# Redesigning an antibody Fv against the ITK SH2 domain

The target was the SH2 domain of human tyrosine-protein kinase ITK/TSK.

Target sequence: WYNKSISRDKAEKLLLDTGKEGAFMVRDSRTAGTYTVSVFTKAVVSENNPCIKHYHIKETNDNPKRYYVAEKYVFDSIPLLINYHQHNGGGLVTRLRYPV

Starting Fv, numbered sequentially along each chain: VH: QVQLVQSGAEVKKPGASVKVSCKASGYTFTNHFINWVRQATGQGLEWMGWMDLRWDDIGYAQKFQGRVTMTRNTSISTAYMELSSLRSEDTAVYYCARDKGGAPSEDEDNEEVWGQGTTVTVSS VL: QSVLTQPPSVSAAPGQKVTISCSGSSSNIGSNFVYWYQQLPGTAPKLLIYSSNERPSGIPDRFSGSKSGTSATLGITGLQTGDEADYYCGTNDTSSPYVYVFGGGTKLTVL

This is the structural model for those sequences.
């Protein structure tokens, strides 16, 4: 599910082309050394279009640092974060169902 | 503007139930969590529970387990808290709040917002 | 069960600095983000600090938060008479999933 060096626009195109609710990837954010989860959803309809939601993966100030997209759910690694959100909504718009 | 508007004050007798409503506007209702918090006069804040409005995941404080029920109606962007078997010590102001603990998408506001509070008085 | 302990009251003069402590356990403050709330008289609570040390938009930098071990601290510098309020810490408790706890509250008096 990790797509190195993919742009936001290319990630959106790839995910839209799947047409699958919960199609997702982890990609590099604009800020070097940080990551974003991008997910396809039909559940948010502001204009009756499916959309891509982008969630910045944040880090705690702990040593070792921990990772989260929602402050209620903090994880020791990005793989653990992804695994949790594959099985639970955890504040996301949809579950991370289909790795791209 | 993001807003939570709660139902009006209620006076109840011991043993009755109360259902407080919390109507959201100015944002996508199901993208956030709602918490219910109460405060008796001159006392501290007491967390009652929270609800993920999209996934219907609910957590209740142990003190209220079995007496509190949290629901929502997504078509009218409204959350509800019902407290049963009321006692005089349940006299309090009841707040709903959109918390900051949800997952903010890059394109979405994630500020915490509180309702104005609903006074519930339980007296014989 | 976890209980967050705060001093019942603190006071200081305008312009001074005050700190408000919040003591918990490894299952709450020790493992989770700490939040701080201000409640002005007759109003709903307002978030001052989230993620243990971050400020929401509109909160001046004279409010600060930190945590170490199982304790957290709210710091307020340059005290103003308008800061007179009740202050609460709060955090999740991982001894039971989806559980949140508040501290007992601290009344700040600005003399």
């Amino acid at each position: 599910w990790y797509n190195k060096s993919i742009s936001r626009d290319k990630a959106e195109k790839l995910l839209l082309d799947t047409g699958k609710e919960g199609a997702f990837m982890v990609r590099d954010s604009r800020t070097a050394g940080t990551y974003t989860v991008s997910v396809f959803t039909k559940a948010v309809v502001s204009e009756n279009n499916p959309c891509i939601k982008h969630y910045h993966i944040k880090e705690t100030n702990d040593n070792p640092k921990r990772y989260y997209v929602a402050e209620k759910y903090v994880f020791d690694s990005i793989p653990l974060l992804i695994n949790y959100h594959q099985h639970n909504g955890g504040g996301l718009v949809t579950r991370l169902r289909y790795p791209v | 503007q993001v807003q939570l508007v709660q139902s009006g004050a209620e006076v109840k007798k011991p043993g009755a139930s109360v259902k407080v409503s919390c109507k959201a506007s100015g944002y996508t209702f199901t993208n956030h969590f709602i918490n219910w918090v109460r405060q008796a006069t001159g006392q501290g804040l007491e967390w009652m529970g929270w609800m993920d409005l999209r996934w219907d995941d609910i957590g209740y404080a142990q003190k209220f387990q079995g007496r509190v029920t949290m629901t929502r109606n997504t078509s009218i962007s409204t959350a509800y808290m019902e407290l049963s078997s009321l006692r005089s010590e349940d006299t309090a102001v009841y707040y709903c709040a959109r918390d900051k603990g949800g997952a903010p998408s890059e394109d979405e506001d994630n500020e915490e917002v509180w309702g104005q509070g609903t006074t519930v008085t339980v007296s014989s | 069960q976890s209980v967050l302990t705060q001093p019942p009251s603190v006071s200081a003069a305008p312009g001074q600095k005050v700190t408000i402590s919040c003591s918990g356990s490894s299952s709450n403050i020790g493992s989770n983000f700490v939040y701080w709330y201000q409640q002005l008289p007759g109003t709903a609570p307002k978030l001052l600090i989230y993620s243990s040390n971050e400020r929401p938009s509109g909160i001046p930098d004279r409010f600060s938060g930190s945590k170490s071990g199982t304790s957290a601290t709210l710091g307020i510098t340059g005290l103003q008479t308008g800061d007179e309020a009740d202050y609460y810490c709060g955090t999740n408790d991982t001894s039971s999933p989806y559980v949140y706890v508040f501290g007992g509250g601290t009344k700040l008096t600005v003399l």

Nothing here was measured; all structures and binding effects were predicted by computation.

## 1. VL F33→W

The predicted effect of VL F33→W was weaker binding than in the starting design. In CDR-L1, the phenylalanine lay against target T60, Y68 and E71. Tryptophan kept those contacts, reached target E59 and N61, and hydrogen-bonded to target Y68. Elsewhere, VL S51 lost its hydrogen bond to target E71 and VH A103 left target V69, so the larger ring may have shifted how the Fv sat. The starting design remained the running best.

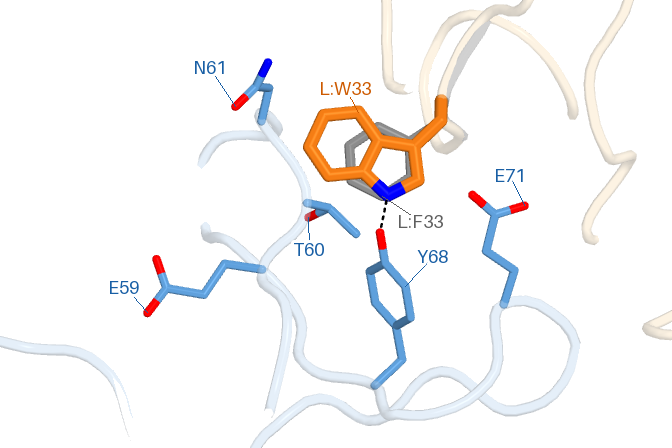
VL F33→W beside target E59, T60, N61, Y68 and E71, with the old binder laid onto the new pose, the old side chain gray, the new one orange and target residues blue. These views use one predicted model apiece and draw its polar contacts as dashes; the text goes by what most predictions agree on, which may be fewer bonds.

## 2. VL S31→N + VL N92→D

Introducing VL S31→N + VL N92→D was predicted to leave binding about the same. VL residue 31 held target R66 through a backbone hydrogen bond, which survived. In CDR-L3, aspartate turned the hydrogen bond with target K72 into a salt bridge, whose benefit may have been offset by the cost of desolvating the charges. Neither substitution was kept.

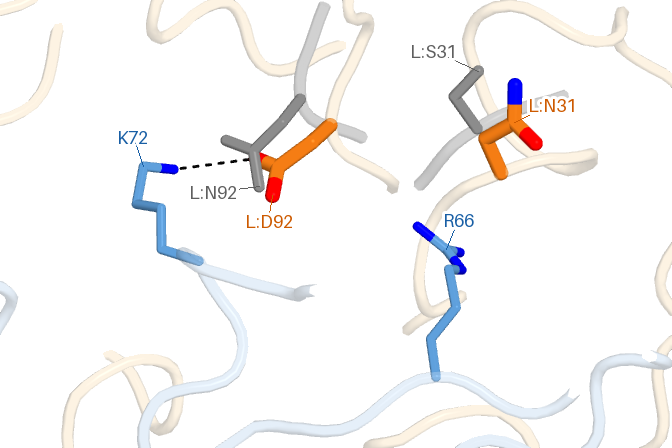
VL S31→N + VL N92→D with target R66 and K72.

## 3. VH I34→M + VH W55→D + VL N92→Y

In summary, VH I34→M + VH W55→D + VL N92→Y was a neutral change in predicted binding. VH W55 in CDR-H2 had rested on target G89, T94 and R95 and hydrogen-bonded to the backbone of target L92, whereas aspartate only grazed target G89 and G90. VL Y92 packed against target K72 in place of the hydrogen bond, and VH residue 34 had no lasting contact either way. New hydrogen bonds from VH G101 and VL Y98 to the backbone of target K72 may have helped offset the missing indole. The running best was unchanged.

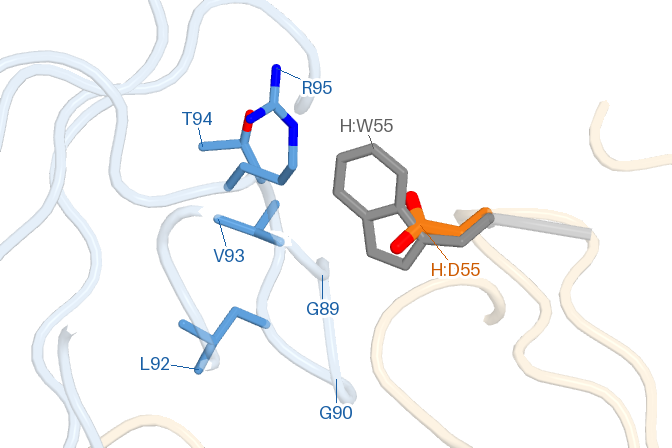
VH W55→D with target G89, G90 and L92 through R95.

## 4. VH A103→F + VH E106→L + VL N53→T

Predicted affinity for VH A103→F + VH E106→L + VL N53→T went down. In CDR-H3, phenylalanine reached further target residues, including Y73, H85 and L92, but left target Y55. Leucine preserved the backbone pairing with target H54 while giving up glutamate's salt bridge to target R8 and hydrogen bond to target T36. VL residue 53 lost a faint contact with target N61. Removing the charge was a plausible cause, as was crowding by the ring, since VH G101 lost its backbone bond to target E71. The design could not separate these and was dropped.

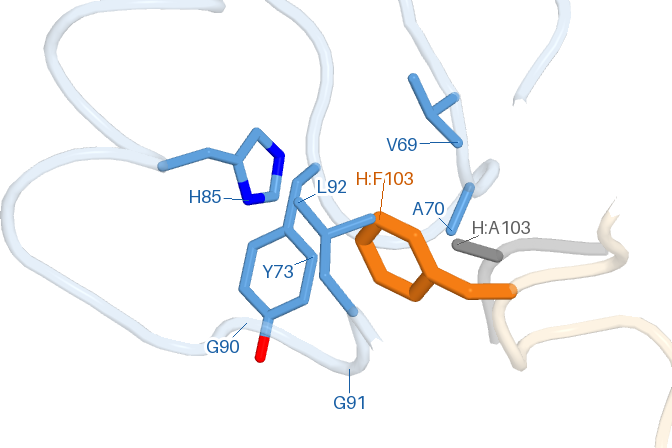
VH A103→F among target V69, A70, Y73, H85 and G90 through L92.

## 5. VH P104→I

Consider VH P104→I, which improved predicted binding. This CDR-H3 proline had only brushed target Y55, K58 and V69, and isoleucine sat just as lightly by target H54 and Y55. The larger changes lay elsewhere: VH F33 met target A70, VH W55 met target G91, and VH D57 hydrogen-bonded to target Y73, although VH A103, VH S105 and VL S51 gave up contacts. Releasing proline's backbone constraint may have let the loop settle differently. This became the running best.

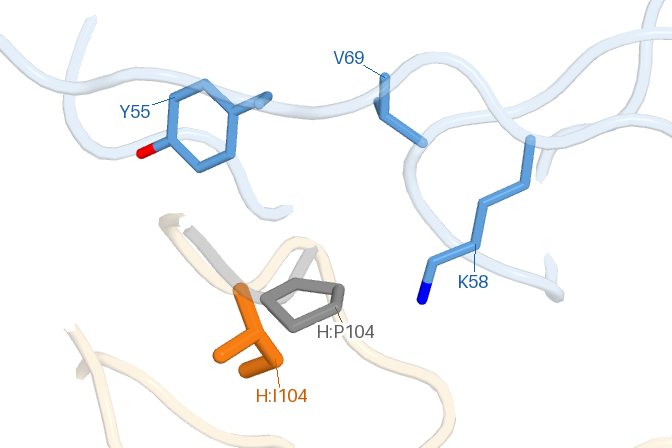
VH P104→I near target Y55, K58 and V69.

## 6. VH N31→D + VH D57→E

With VH N31→D + VH D57→E, computed affinity was essentially unaltered. VH residue 31, in CDR-H1, had no stable partner in either form, and the longer acid at VH 57 kept the hydrogen bond to target Y73. VH E106 gained a salt bridge to target R27, while packing on target A70 and G91 thinned, perhaps an even trade. The pair was not carried forward.

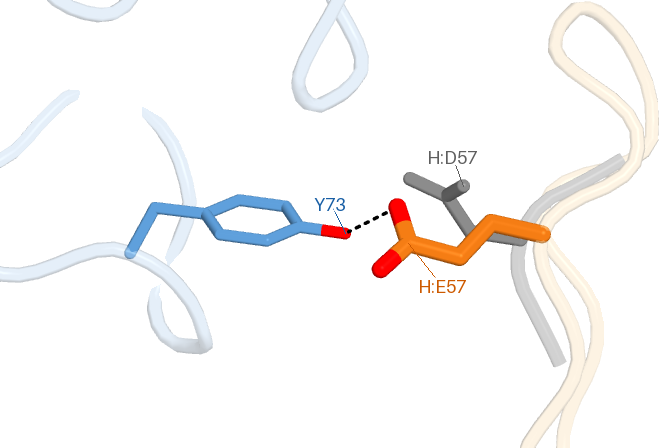
VH D57→E beside target Y73.

## 7. VH N31→D + VL S31→N + VL E54→N

The expected effect of VH N31→D + VL S31→N + VL E54→N was that binding got weaker. VL N31 lost the backbone hydrogen bond to target R66, merely skimming it and target D62, and nearby VL F33 came off target T60. VH D31 scarcely reached target K53, and VL residue 54 in CDR-L2 made no steady contact before or after. A looser CDR-L1 may have been responsible, though no single substitution could be blamed. The running best stood.

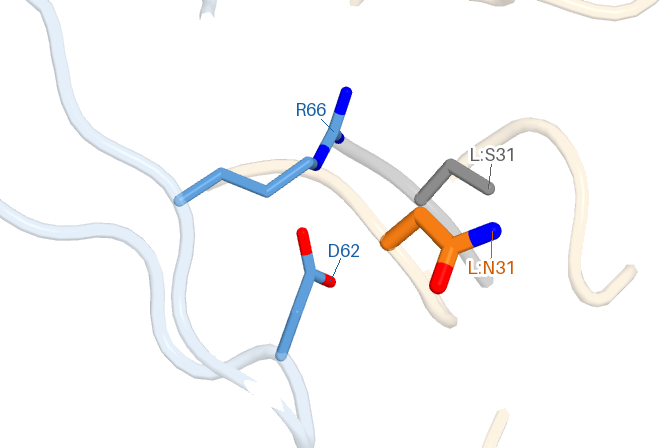
VL S31→N with target D62 and R66.

## 8. VL S31→N

Introducing VL S31→N alone left modelled binding intact. The backbone bond to target R66 persisted, so asparagine by itself did not account for its loss in design 7. VL S51 regained its hydrogen bond to target E71, and VH S105 slipped off target K53. The substitution was not adopted here.

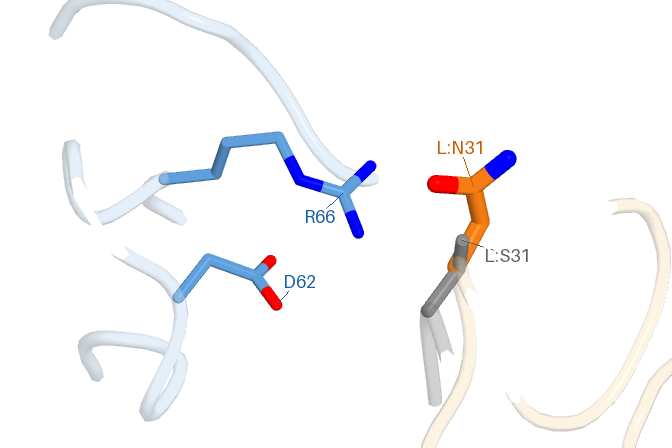
VL S31→N next to target D62 and R66.

## 9. VH N31→D + VH D57→E + VL S31→N

On balance, VH N31→D + VH D57→E + VL S31→N was probably a setback for predicted binding. The hydrogen bonds to target Y73 and R66 both held, and VH D31 made only glancing contact with target K53, G91 and V93. VH W55 and VH A103 withdrew from target G91, but they had done so in design 6 without penalty, so the contacts offered no clear explanation. The design was set aside.

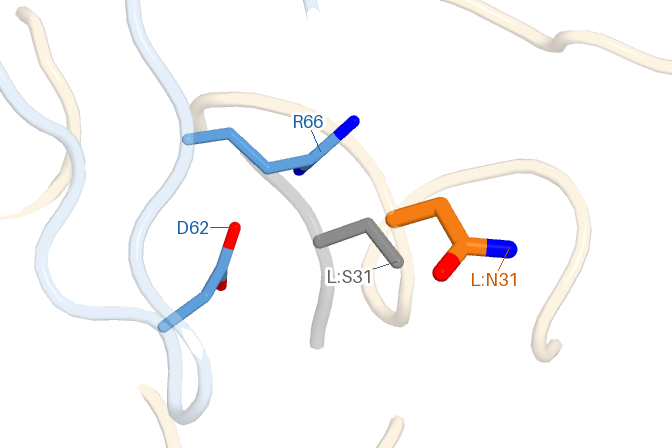
VL S31→N alongside target D62 and R66.

## 10. VH N31→D + VH E112→D + VL S31→N

Predicted affinity for VH N31→D + VH E112→D + VL S31→N went up. VH D31 lay at the edge of contact with target K53, a sensible neighbor for an acid, and VL N31 kept the backbone bond to target R66. VL S51 recovered its bond to target E71, while some VH contacts with target A70 and G91 disappeared. The CDR-H3 substitution VH E112→D set this design apart from designs 7 and 9, yet neither acid there engaged the target, and the contacts did not explain the gain. All three substitutions entered the running best.

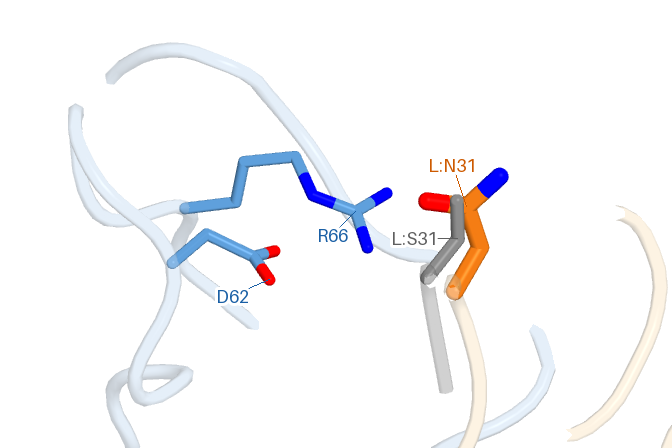
VL S31→N near target D62 and R66.

## 11. VH W50→Y + VH G102→E

Next came VH W50→Y + VH G102→E, which made predicted binding far worse. VH W50 in CDR-H2 had packed against target K72, and VH G102 in CDR-H3 had lightly touched target V69 and A70. The variant could not be placed reliably, so its contacts were unknown. A smaller ring may have supported the lysine poorly, or a charged side chain may not have fitted where glycine had been. Both were discarded.

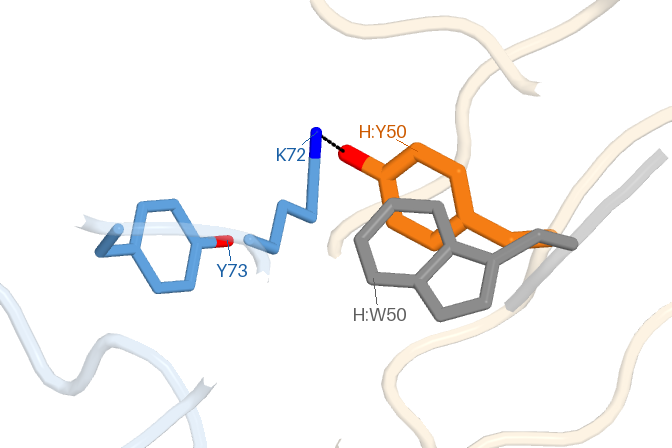
VH W50→Y with target K72 and Y73.

## 12. VH A103→I + VH S105→W + VL Y35→R

With VH A103→I + VH S105→W + VL Y35→R, computed affinity was severely compromised. VH A103 had nestled among target Y55, V69, G91 and L92. VH S105 had touched target K53 and bonded to the backbone of target H54, and VL Y35 had both packed against and hydrogen-bonded to target E71. Again no trustworthy pose emerged. Enlarging two small CDR-H3 residues may have crowded the interface, and arginine, despite its complementary charge, may not have reproduced tyrosine's fit. None was kept.

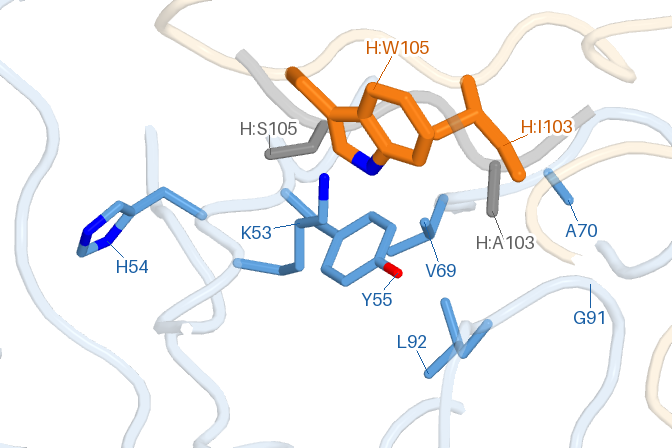
VH A103→I + VH S105→W among target K53, H54, Y55, V69, A70, G91 and L92.

## 13. VH T28→F + VL N92→Q

The predicted effect of VH T28→F + VL N92→Q was stronger binding. In CDR-H1, threonine's hydrogen bond to target N49 gave way to a ring lying against target loop residues S46 and N49. The longer glutamine likewise traded a hydrogen bond for packing on target K72, which VH F33 now also contacted. Covering more surface may have been worth more than those polar bonds, though neither substitution was tested alone. The pair joined the running best.

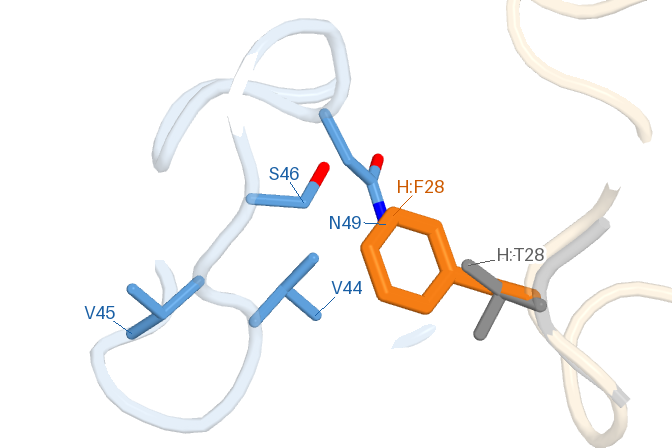
VH T28→F beside target V44, V45, S46 and N49.

## 14. VH W55→H

Introducing VH W55→H was predicted to lower binding. Histidine kept the hydrogen bond to the backbone of target L92 and lay on target G89 and G91, but no longer reached target T94 and R95. That suggested the indole's breadth mattered here. Aspartate had been tolerated in design 3, however, alongside other substitutions, so the cost apparently depended on context. Tryptophan stayed.

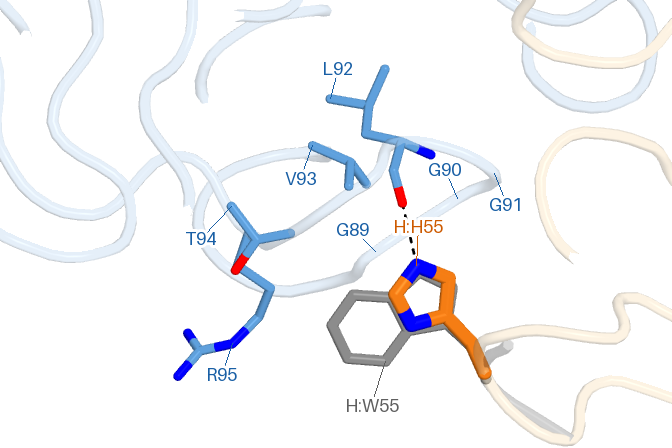
VH W55→H against target G89 through R95.

## 15. VH F28→T + VH A103→V

In sum, VH F28→T + VH A103→V was a predicted setback. The restored threonine lost the packing on target S46 and N49 without recovering its hydrogen bond. Valine kept alanine's neighbors and added target A70, but VH S105 lost its bond to the backbone of target H54, and VL Y35 its packing on target E71. Either the missing ring or the branched side chain could have been responsible, and neither change was kept.

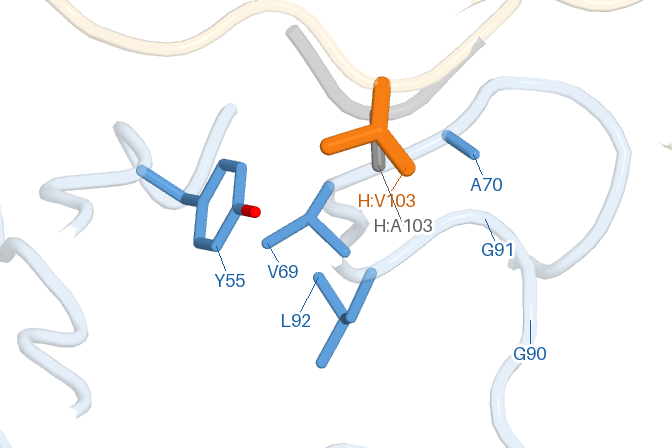
VH A103→V among target Y55, V69, A70, G90, G91 and L92.

## The final design and what the target favored

Design 13 was the overall best, predicted to bind far better than the start, with a confidently modelled interface. It carried VH T28→F + VH N31→D + VH P104→I + VH E112→D + VL S31→N + VL N92→Q.

Final sequence: VH: QVQLVQSGAEVKKPGASVKVSCKASGYFFTDHFINWVRQATGQGLEWMGWMDLRWDDIGYAQKFQGRVTMTRNTSISTAYMELSSLRSEDTAVYYCARDKGGAISEDEDNEDVWGQGTTVTVSS VL: QSVLTQPPSVSAAPGQKVTISCSGSSSNIGNNFVYWYQQLPGTAPKLLIYSSNERPSGIPDRFSGSKSGTSATLGITGLQTGDEADYYCGTQDTSSPYVYVFGGGTKLTVL

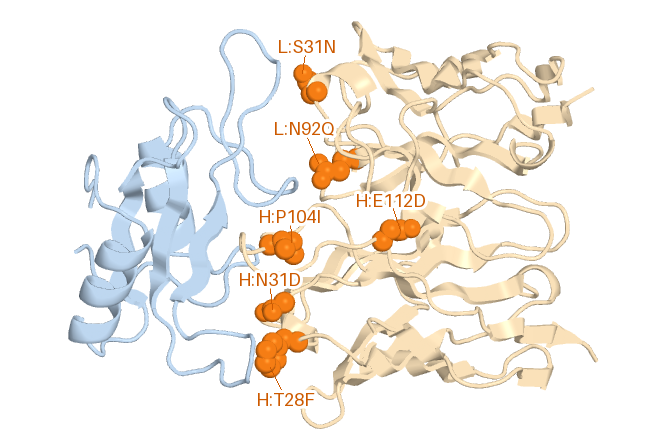
The whole final complex, with the target pale blue, the binder pale orange and side chains that differ from the start as orange spheres.

The predictions favored a CDR-H3 whose backbone paired with target E71 and H54 through VH G101 and E106, with acids facing the target's basic residues: VH E106 and D107 at target R8, and VH D31 and E108 at target K53. Aromatic side chains covered the target's loops, with VH F28 on S46 and N49, VH W55 on G89, T94 and R95, and VL F33 and Y35 around E71. Target K72 was surrounded by VH F33 and W50 and VL Q92 and Y98, and offering it a salt bridge from VL 92 brought no evident gain.

The models also preferred isoleucine to proline at VH 104, and disfavored tryptophan at VL 33 and histidine at VH 55. Designs that enlarged VH G102, A103 or S105, or replaced VH W50, VH E106 or VL Y35, all fared worse, although each such change came with others. The pattern the predictions favored kept those CDR-H3 positions small, the acids in place and the surrounding rings intact.